The target is a C2 domain of extended synaptotagmin-3 from Xenopus tropicalis. Its binding site spans strands, loops and a helix, with hydrophobic side chains bordered by charged, mostly basic ones.

Target sequence: MTGEVEVSVRYASLRRCLVVLINSCRNLIQCSSNGADPYVRIYLLPDRKWSGRKKTSVKRKTLNPQYNERFEFLVSQEEAKKRMLDVAVKNNRGFGSHERKELGKVLVDLSCDDLVKGFTKWF

The binder is a 117-residue nanobody, starting from this sequence: EVQLVESGGGLVQPGRSLTLSCAASGSINGIYEDGWYRQAPGKQRELVAAILRDVTSYADSVKGRFTISRDNAKNSIYLQMNSLRPEDTALYYCARLVFGGGVYEYWGQGTQVTVSS

Backbone model:
Amino acid sequence: MTGEVEVSVRYASLRRCLVVLINSCRNLIQCSSNGADPYVRIYLLPDRKWSGRKKTSVKRKTLNPQYNERFEFLVSQEEAKKRMLDVAVKNNRGFGSHERKELGKVLVDLSCDDLVKGFTKWF
Amino acid sequence: EVQLVESGGGLVQPGRSLTLSCAASGSINGIYEDGWYRQAPGKQRELVAAILRDVTSYADSVKGRFTISRDNAKNSIYLQMNSLRPEDTALYYCARLVFGGGVYEYWGQGTQVTVSS
Repeated sequence: MTGEVEVSVRYASLRRCLVVLINSCRNLIQCSSNGADPYVRIYLLPDRKWSGRKKTSVKRKTLNPQYNERFEFLVSQEEAKKRMLDVAVKNNRGFGSHERKELGKVLVDLSCDDLVKGFTKWF
Repeated sequence: EVQLVESGGGLVQPGRSLTLSCAASGSINGIYEDGWYRQAPGKQRELVAAILRDVTSYADSVKGRFTISRDNAKNSIYLQMNSLRPEDTALYYCARLVFGGGVYEYWGQGTQVTVSS
């Protein structure tokens, strides 16, 4: 991945869900003279079904989008720690466009000691 | 390096069962997701079942009929296919996605499953 994405993860014990915040990206690959139209797509692996897919809004003409968008996955903490997030930064392009579609992908391991405390990291 | 070899495919009648096996060799320490994929003639390859640690996920078209399992001691992945239908006819691939420093994909050559009367 030639750019970076800032992701925050924590487990909300009272709501019994995994909370993922997609904060921003920086230094994304330029797809045209106007930059790119990035959005971020998330799966909670091993679920790759369309129904489990989350995505941010599209930010236009930027290589440094700011999102601050929050997503919830209804799973127990024990299950969440066995799974991983598949976070991909995509370029929103027209059907049949020759522009680069995927700008980068990272995998976030959720097996940490204190997921309730959570973490924020650039990837 | 990881090599994957599928076996267990064949011709079966509708309603019957079949077990696919995938032998992995050259194992890599780390986190990995194993899966079974299939490709019918003229269609795109699709995920059938995946397993990450002990968490499984299935395509809606096979849920309740197929079961993925993994035996880490034998470094093997299995797909139990029950109540087979003609639409399950496809070339079935085993795949391993290894995570660490990057994402590495390893694929088998495929095993044919044909469901026909």

Numbering runs sequentially along each chain and follows no antibody scheme. The site's hydrophobic residues include target Leu45, Pro46, Met84 and Leu107, and its charged ones include Arg48, Lys82, Arg83 and Asp109. All structures and outcomes here are computed, and none is confirmed by experiment. Each variant is made from the running best, initially the starting design, and compared with it.

## Ala50→Phe

Ala50→Phe is predicted to weaken binding to the target greatly. The CDR2 alanine only grazes target Pro46, and with phenylalanine the binder has no reliable modelled placement. There is probably too little room here for an aromatic ring, and alanine stays.

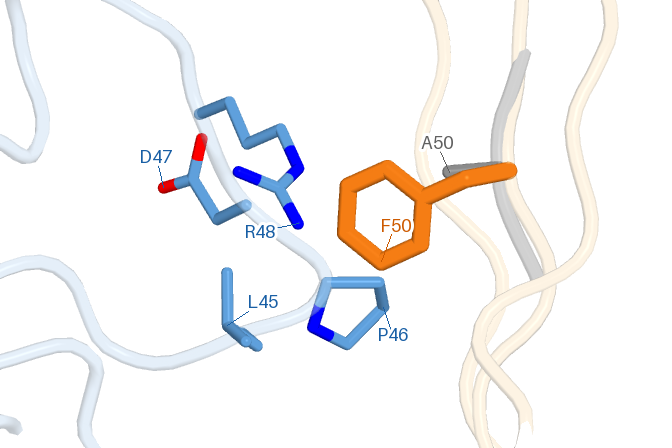
Ala50→Phe laid onto the earlier pose, with the old side chain gray, the new one orange, and target Leu45, Pro46, Asp47 and Arg48 blue. Here and below, any dashes link polar atoms that lie close in one sampled model; the text follows the consensus of the predictions, so the two can differ.

## Arg53→Ile

The binder bearing Arg53→Ile is expected to stick to the target worse than the running best. This CDR2 arginine lies against target Lys82, hydrogen-bonds to its backbone and to target Ser111, and forms a salt bridge with target Asp109. An isoleucine side chain can supply none of those polar interactions, which may explain why the variant's pose is uncertain. Arginine is kept.

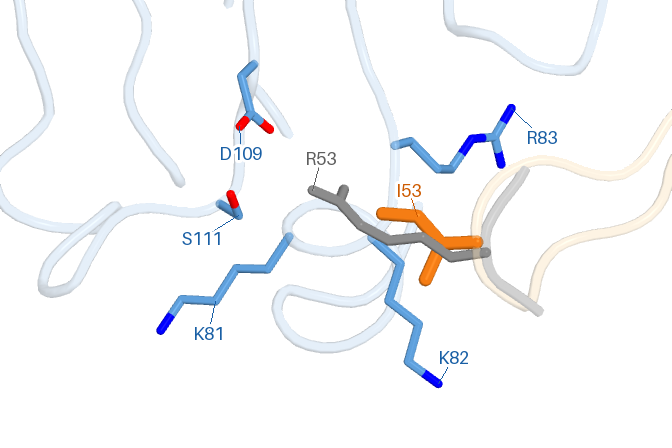
Arg53→Ile laid onto the earlier pose, near target Lys82, Asp109 and Ser111.

## Val55→Thr

With Val55→Thr in place, the binder is predicted to bind far more loosely. The CDR2 valine nestles among target Pro46, Lys82 and Arg83, whereas the threonine variant cannot be placed with confidence. The two side chains are similar in size, so the likely cost is burying a hydroxyl where a methyl sat. Valine remains.

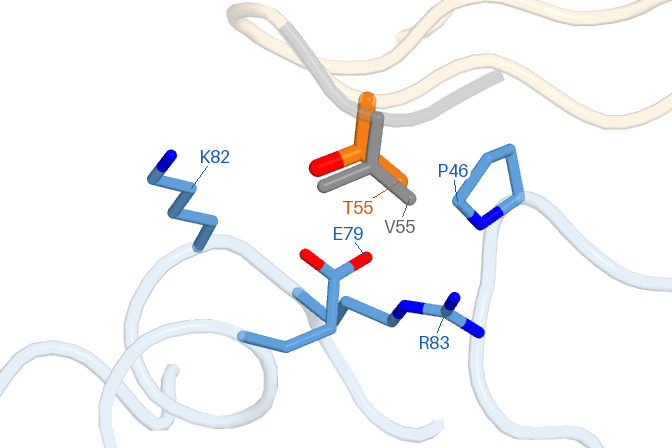
Val55→Thr with target Pro46, Glu79, Lys82 and Arg83.

## Leu97→Ile

In predicted binding, the Leu97→Ile variant is about unchanged. Either isomer at this CDR3 position just brushes target Arg48. Binder Val55 gains a contact with target Glu79 to no clear benefit, so the starting design remains the running best.

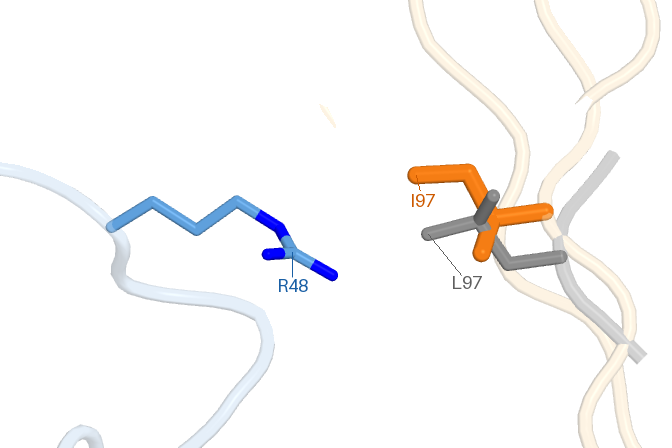
Leu97→Ile beside target Arg48.

## Glu105→Thr

The computed effect of Glu105→Thr on binding is positive. Neither residue at this CDR3 position makes a lasting contact with the target, so contacts do not explain the gain. The variant becomes the running best, and Thr105 is carried forward.

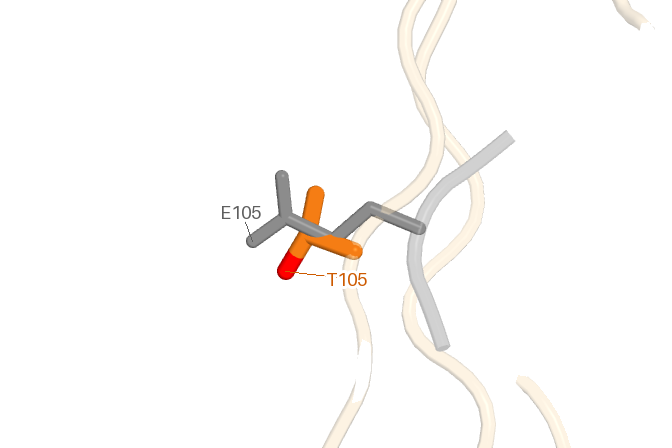
Glu105→Thr, with no target residue close enough to draw.

## Ile28→Val

Ile28→Val leaves the modelled complex about as stable as before. This CDR1 position does not consistently reach the target with either side chain, so losing one carbon plausibly matters little. The replacement is not kept.

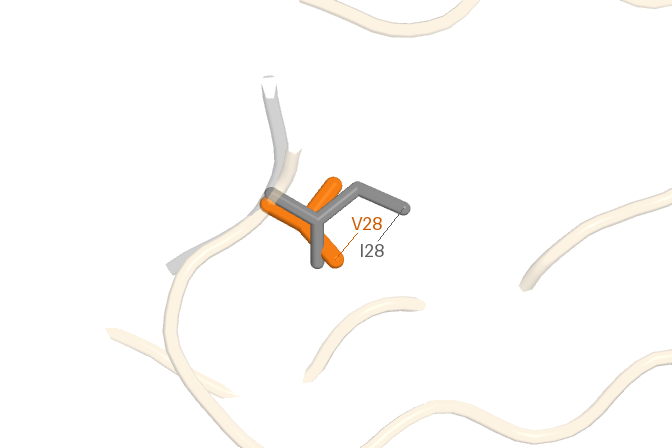
Ile28→Val, with no target residue in drawing range.

## Leu97→Trp

Leu97→Trp sharply weakens predicted binding. In the running best, the leucine lightly touches target Leu45, Arg48 and Leu107; with tryptophan, no dependable pose emerges. Since isoleucine is tolerated, the bulk of the indole ring is the likely problem. Leucine stays.

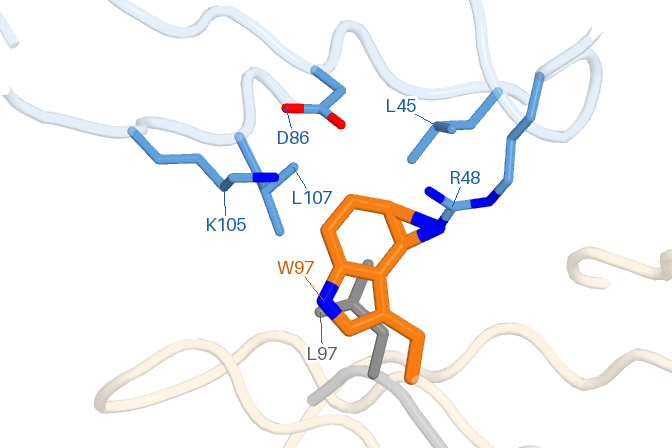
Leu97→Trp among target Leu45, Arg48, Asp86, Lys105 and Leu107.

## Arg53→Ser

The binder bearing Arg53→Ser is predicted to stick far worse than the running best. Arginine rests against target Lys82, bonds to its backbone and pairs with target Asp109, while the serine variant's placement is unresolved. Serine is polar but short and uncharged, suggesting that polarity alone is insufficient here. The replacement is dropped.

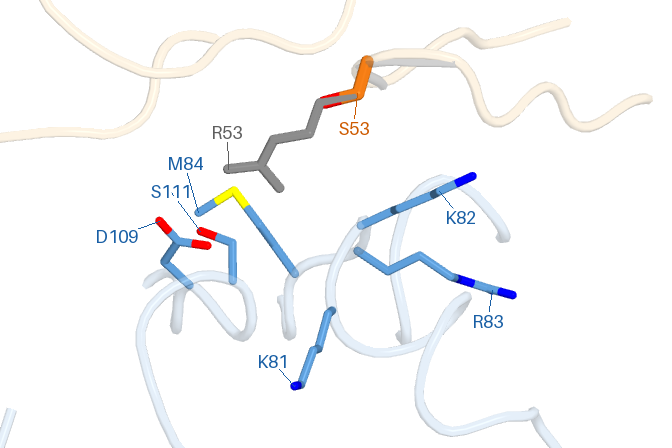
Arg53→Ser laid onto the earlier pose, near target Lys81, Lys82 and Asp109.

## Leu97→Ala

With Leu97→Ala, the binder is expected to bind much as before. Alanine gives up leucine's glancing contacts with target Leu45, Arg48 and Leu107, which apparently contribute little. Taken with isoleucine and tryptophan, this points to a space that limits side-chain size but need not be filled. The running best keeps leucine.

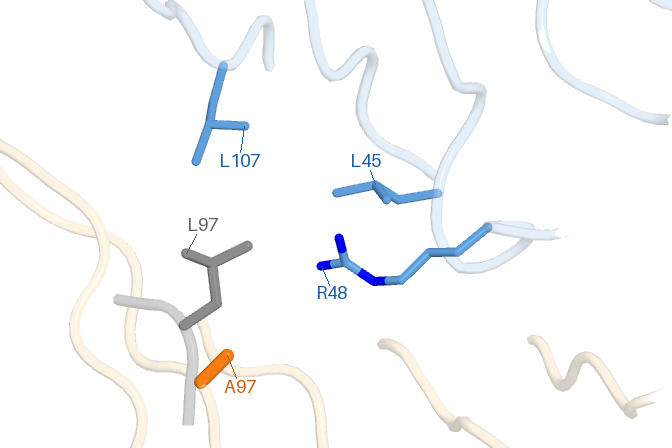
Leu97→Ala with target Leu45, Arg48 and Leu107.

## Arg53→Gly

In predicted binding, the Arg53→Gly variant is severely impaired. Glycine removes the side chain that engages target Lys82 and Asp109, and the binder can no longer be positioned reliably. Isoleucine, serine and glycine all lack arginine's reach and charged, hydrogen-bonding tip, a plausible shared cause of their losses. Arginine is retained.

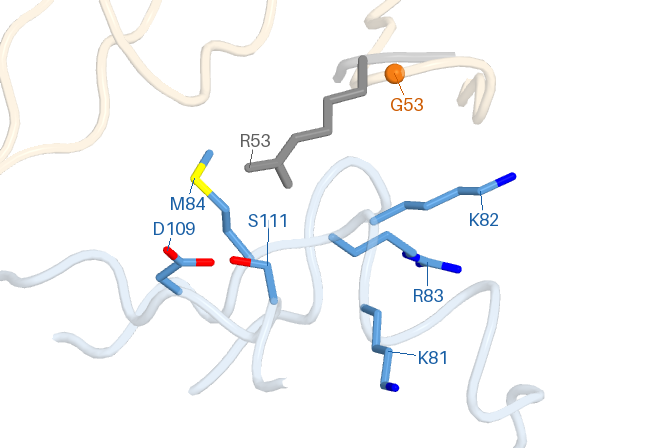
Arg53→Gly near target Lys81, Lys82, Asp109 and Ser111.

## Leu52→Trp

The computed effect of Leu52→Trp on binding is strongly negative. This CDR2 leucine fits among target Leu45, Pro46, Arg83 and Met84, linking two stretches of the site. The tryptophan variant has no trustworthy pose, probably because its rigid rings overfill that space. Leucine remains.

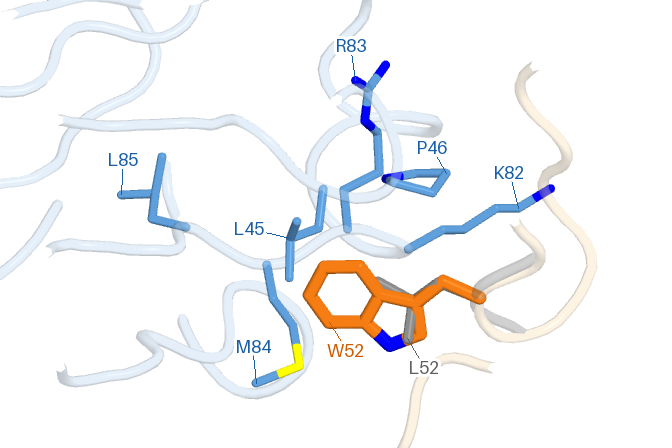
Leu52→Trp laid onto the earlier pose, among target Leu45, Pro46, Arg83 and Met84.

## Tyr104→Arg

Tyr104→Arg is predicted to stabilize the complex with the target. Neither side chain at this CDR3 position steadily engages the target, but binder Ile31 regains a contact with target Asp109 that it also makes in the starting design. The benefit may be indirect, perhaps through loop shape. This variant, carrying Arg104 and Thr105, becomes the running best.

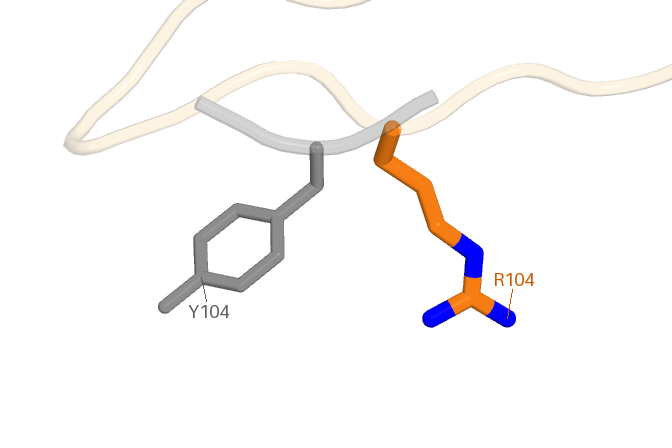
Tyr104→Arg, with no target residue near enough to show.

## Thr56→Leu

Thr56→Leu weakens modelled binding to the target. Both residues at this CDR2 position merely skim target Pro46. Elsewhere, binder Ser57 loses a hydrogen bond to target Lys49, and binder Ile31 loses contact with target Asp109. Leucine may subtly shift how the binder sits, and threonine is kept.

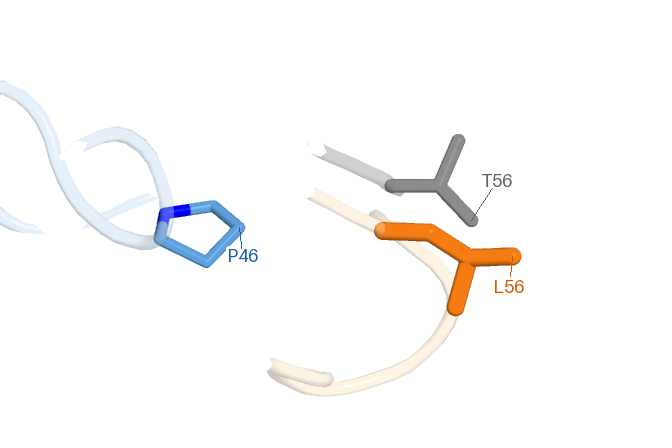
Thr56→Leu beside target Pro46.

## Glu33→Asp

The binder bearing Glu33→Asp is expected to hold the target far worse than the running best. The CDR1 glutamate lies against target Pro46 and forms a salt bridge with target Arg48. Aspartate keeps the bridge but loses the proline contact, and a new contact between binder Val103 and target Lys105 does not compensate. The extra methylene seems to matter even when charge is preserved, and glutamate stays.

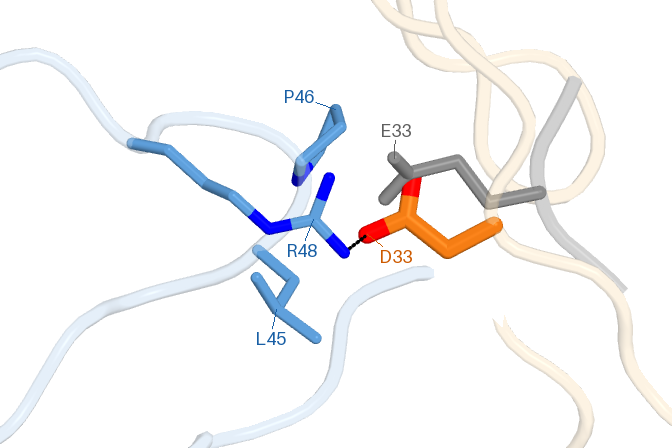
Glu33→Asp with target Leu45, Pro46 and Arg48.

## Asp54→Gln

Once Asp54→Gln is made, the binder is predicted to bind much more loosely. The CDR2 aspartate sits against target Lys82 and forms a salt bridge with it, whereas neutral glutamine hardly meets it. Binder Arg53 also loses its packing and backbone hydrogen bond with that lysine, and binder Ile31 parts from target Asp109. The charge pair probably helps hold the neighbouring contacts in place. Aspartate is retained.

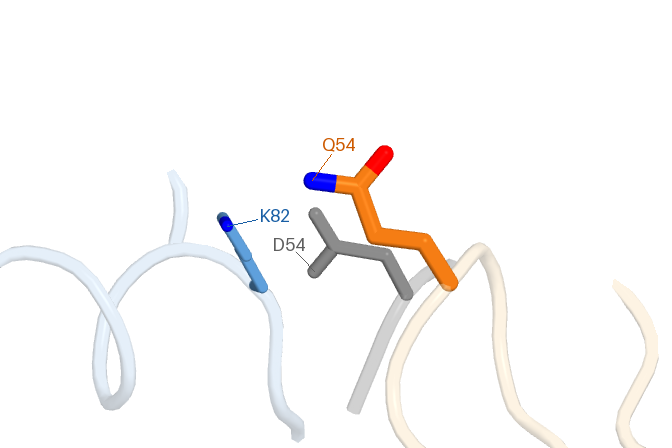
Asp54→Gln beside target Lys82.

## Phe99→Pro

In predicted binding, the Phe99→Pro variant is improved. The CDR3 phenylalanine contacts target Leu45, Met84 and Leu107, and proline keeps the latter two. Binder Glu33 now meets target Leu45, binder Arg53 gains a hydrogen bond to the backbone of target Lys81, and binder Val103 reaches target Lys105, although binder Val55 loses touch with target Glu79. The compact proline may restrain the loop and let neighbouring residues settle closer. The variant becomes the running best.

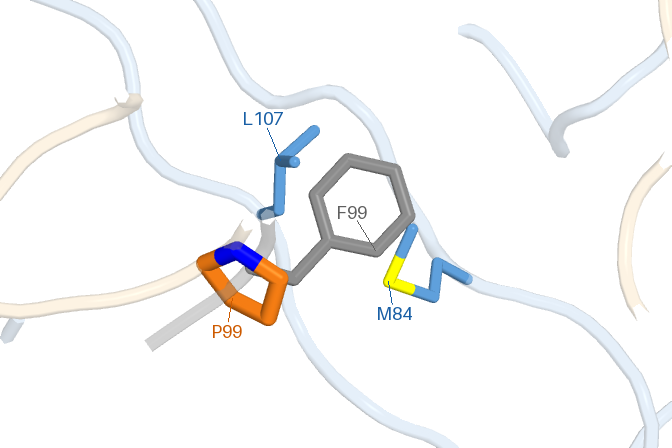
Phe99→Pro with target Met84 and Leu107, the old binder laid onto the new pose.

## The overall best design

The best design combines Phe99→Pro, Tyr104→Arg and Glu105→Thr, all in CDR3. Its predicted binding is far better than the starting design's, and its interface is modelled with confidence.

Final sequence: EVQLVESGGGLVQPGRSLTLSCAASGSINGIYEDGWYRQAPGKQRELVAAILRDVTSYADSVKGRFTISRDNAKNSIYLQMNSLRPEDTALYYCARLVPGGGVRTYWGQGTQVTVSS

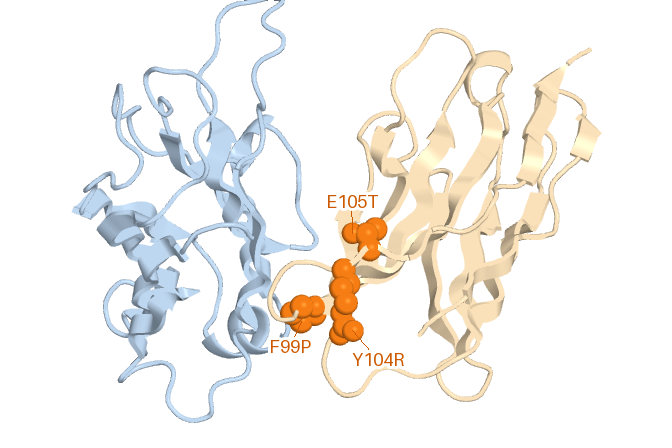
The whole final complex, with the target pale blue, the binder pale orange and the side chains that differ from the start as orange spheres.

## What this target wants from a binder

The predictions favor modestly sized nonpolar side chains over the target's hydrophobic patch. Binder Leu52 and Val55 lie around target Pro46 and Arg83, while binder Pro99 covers target Met84 and Leu107, flanked by the untested binder residues Ile31 and Val103.

Around that patch, they favor charged side chains of suitable length. Binder Glu33 reaches both target Arg48 and Pro46, and binder Asp54 pairs with target Lys82. Binder Arg53 hydrogen-bonds to the backbone of target Lys81 and Lys82, though its earlier salt bridge is absent from the final model. Away from direct contact, binder Arg104 and Thr105 are preferred for reasons that remain unclear.

On the binder, the predictions argue against large aromatics at positions 50, 52 and 97, a hydroxyl at 55, leucine at 56, a shorter acid at 33, and uncharged replacements at 53 or 54.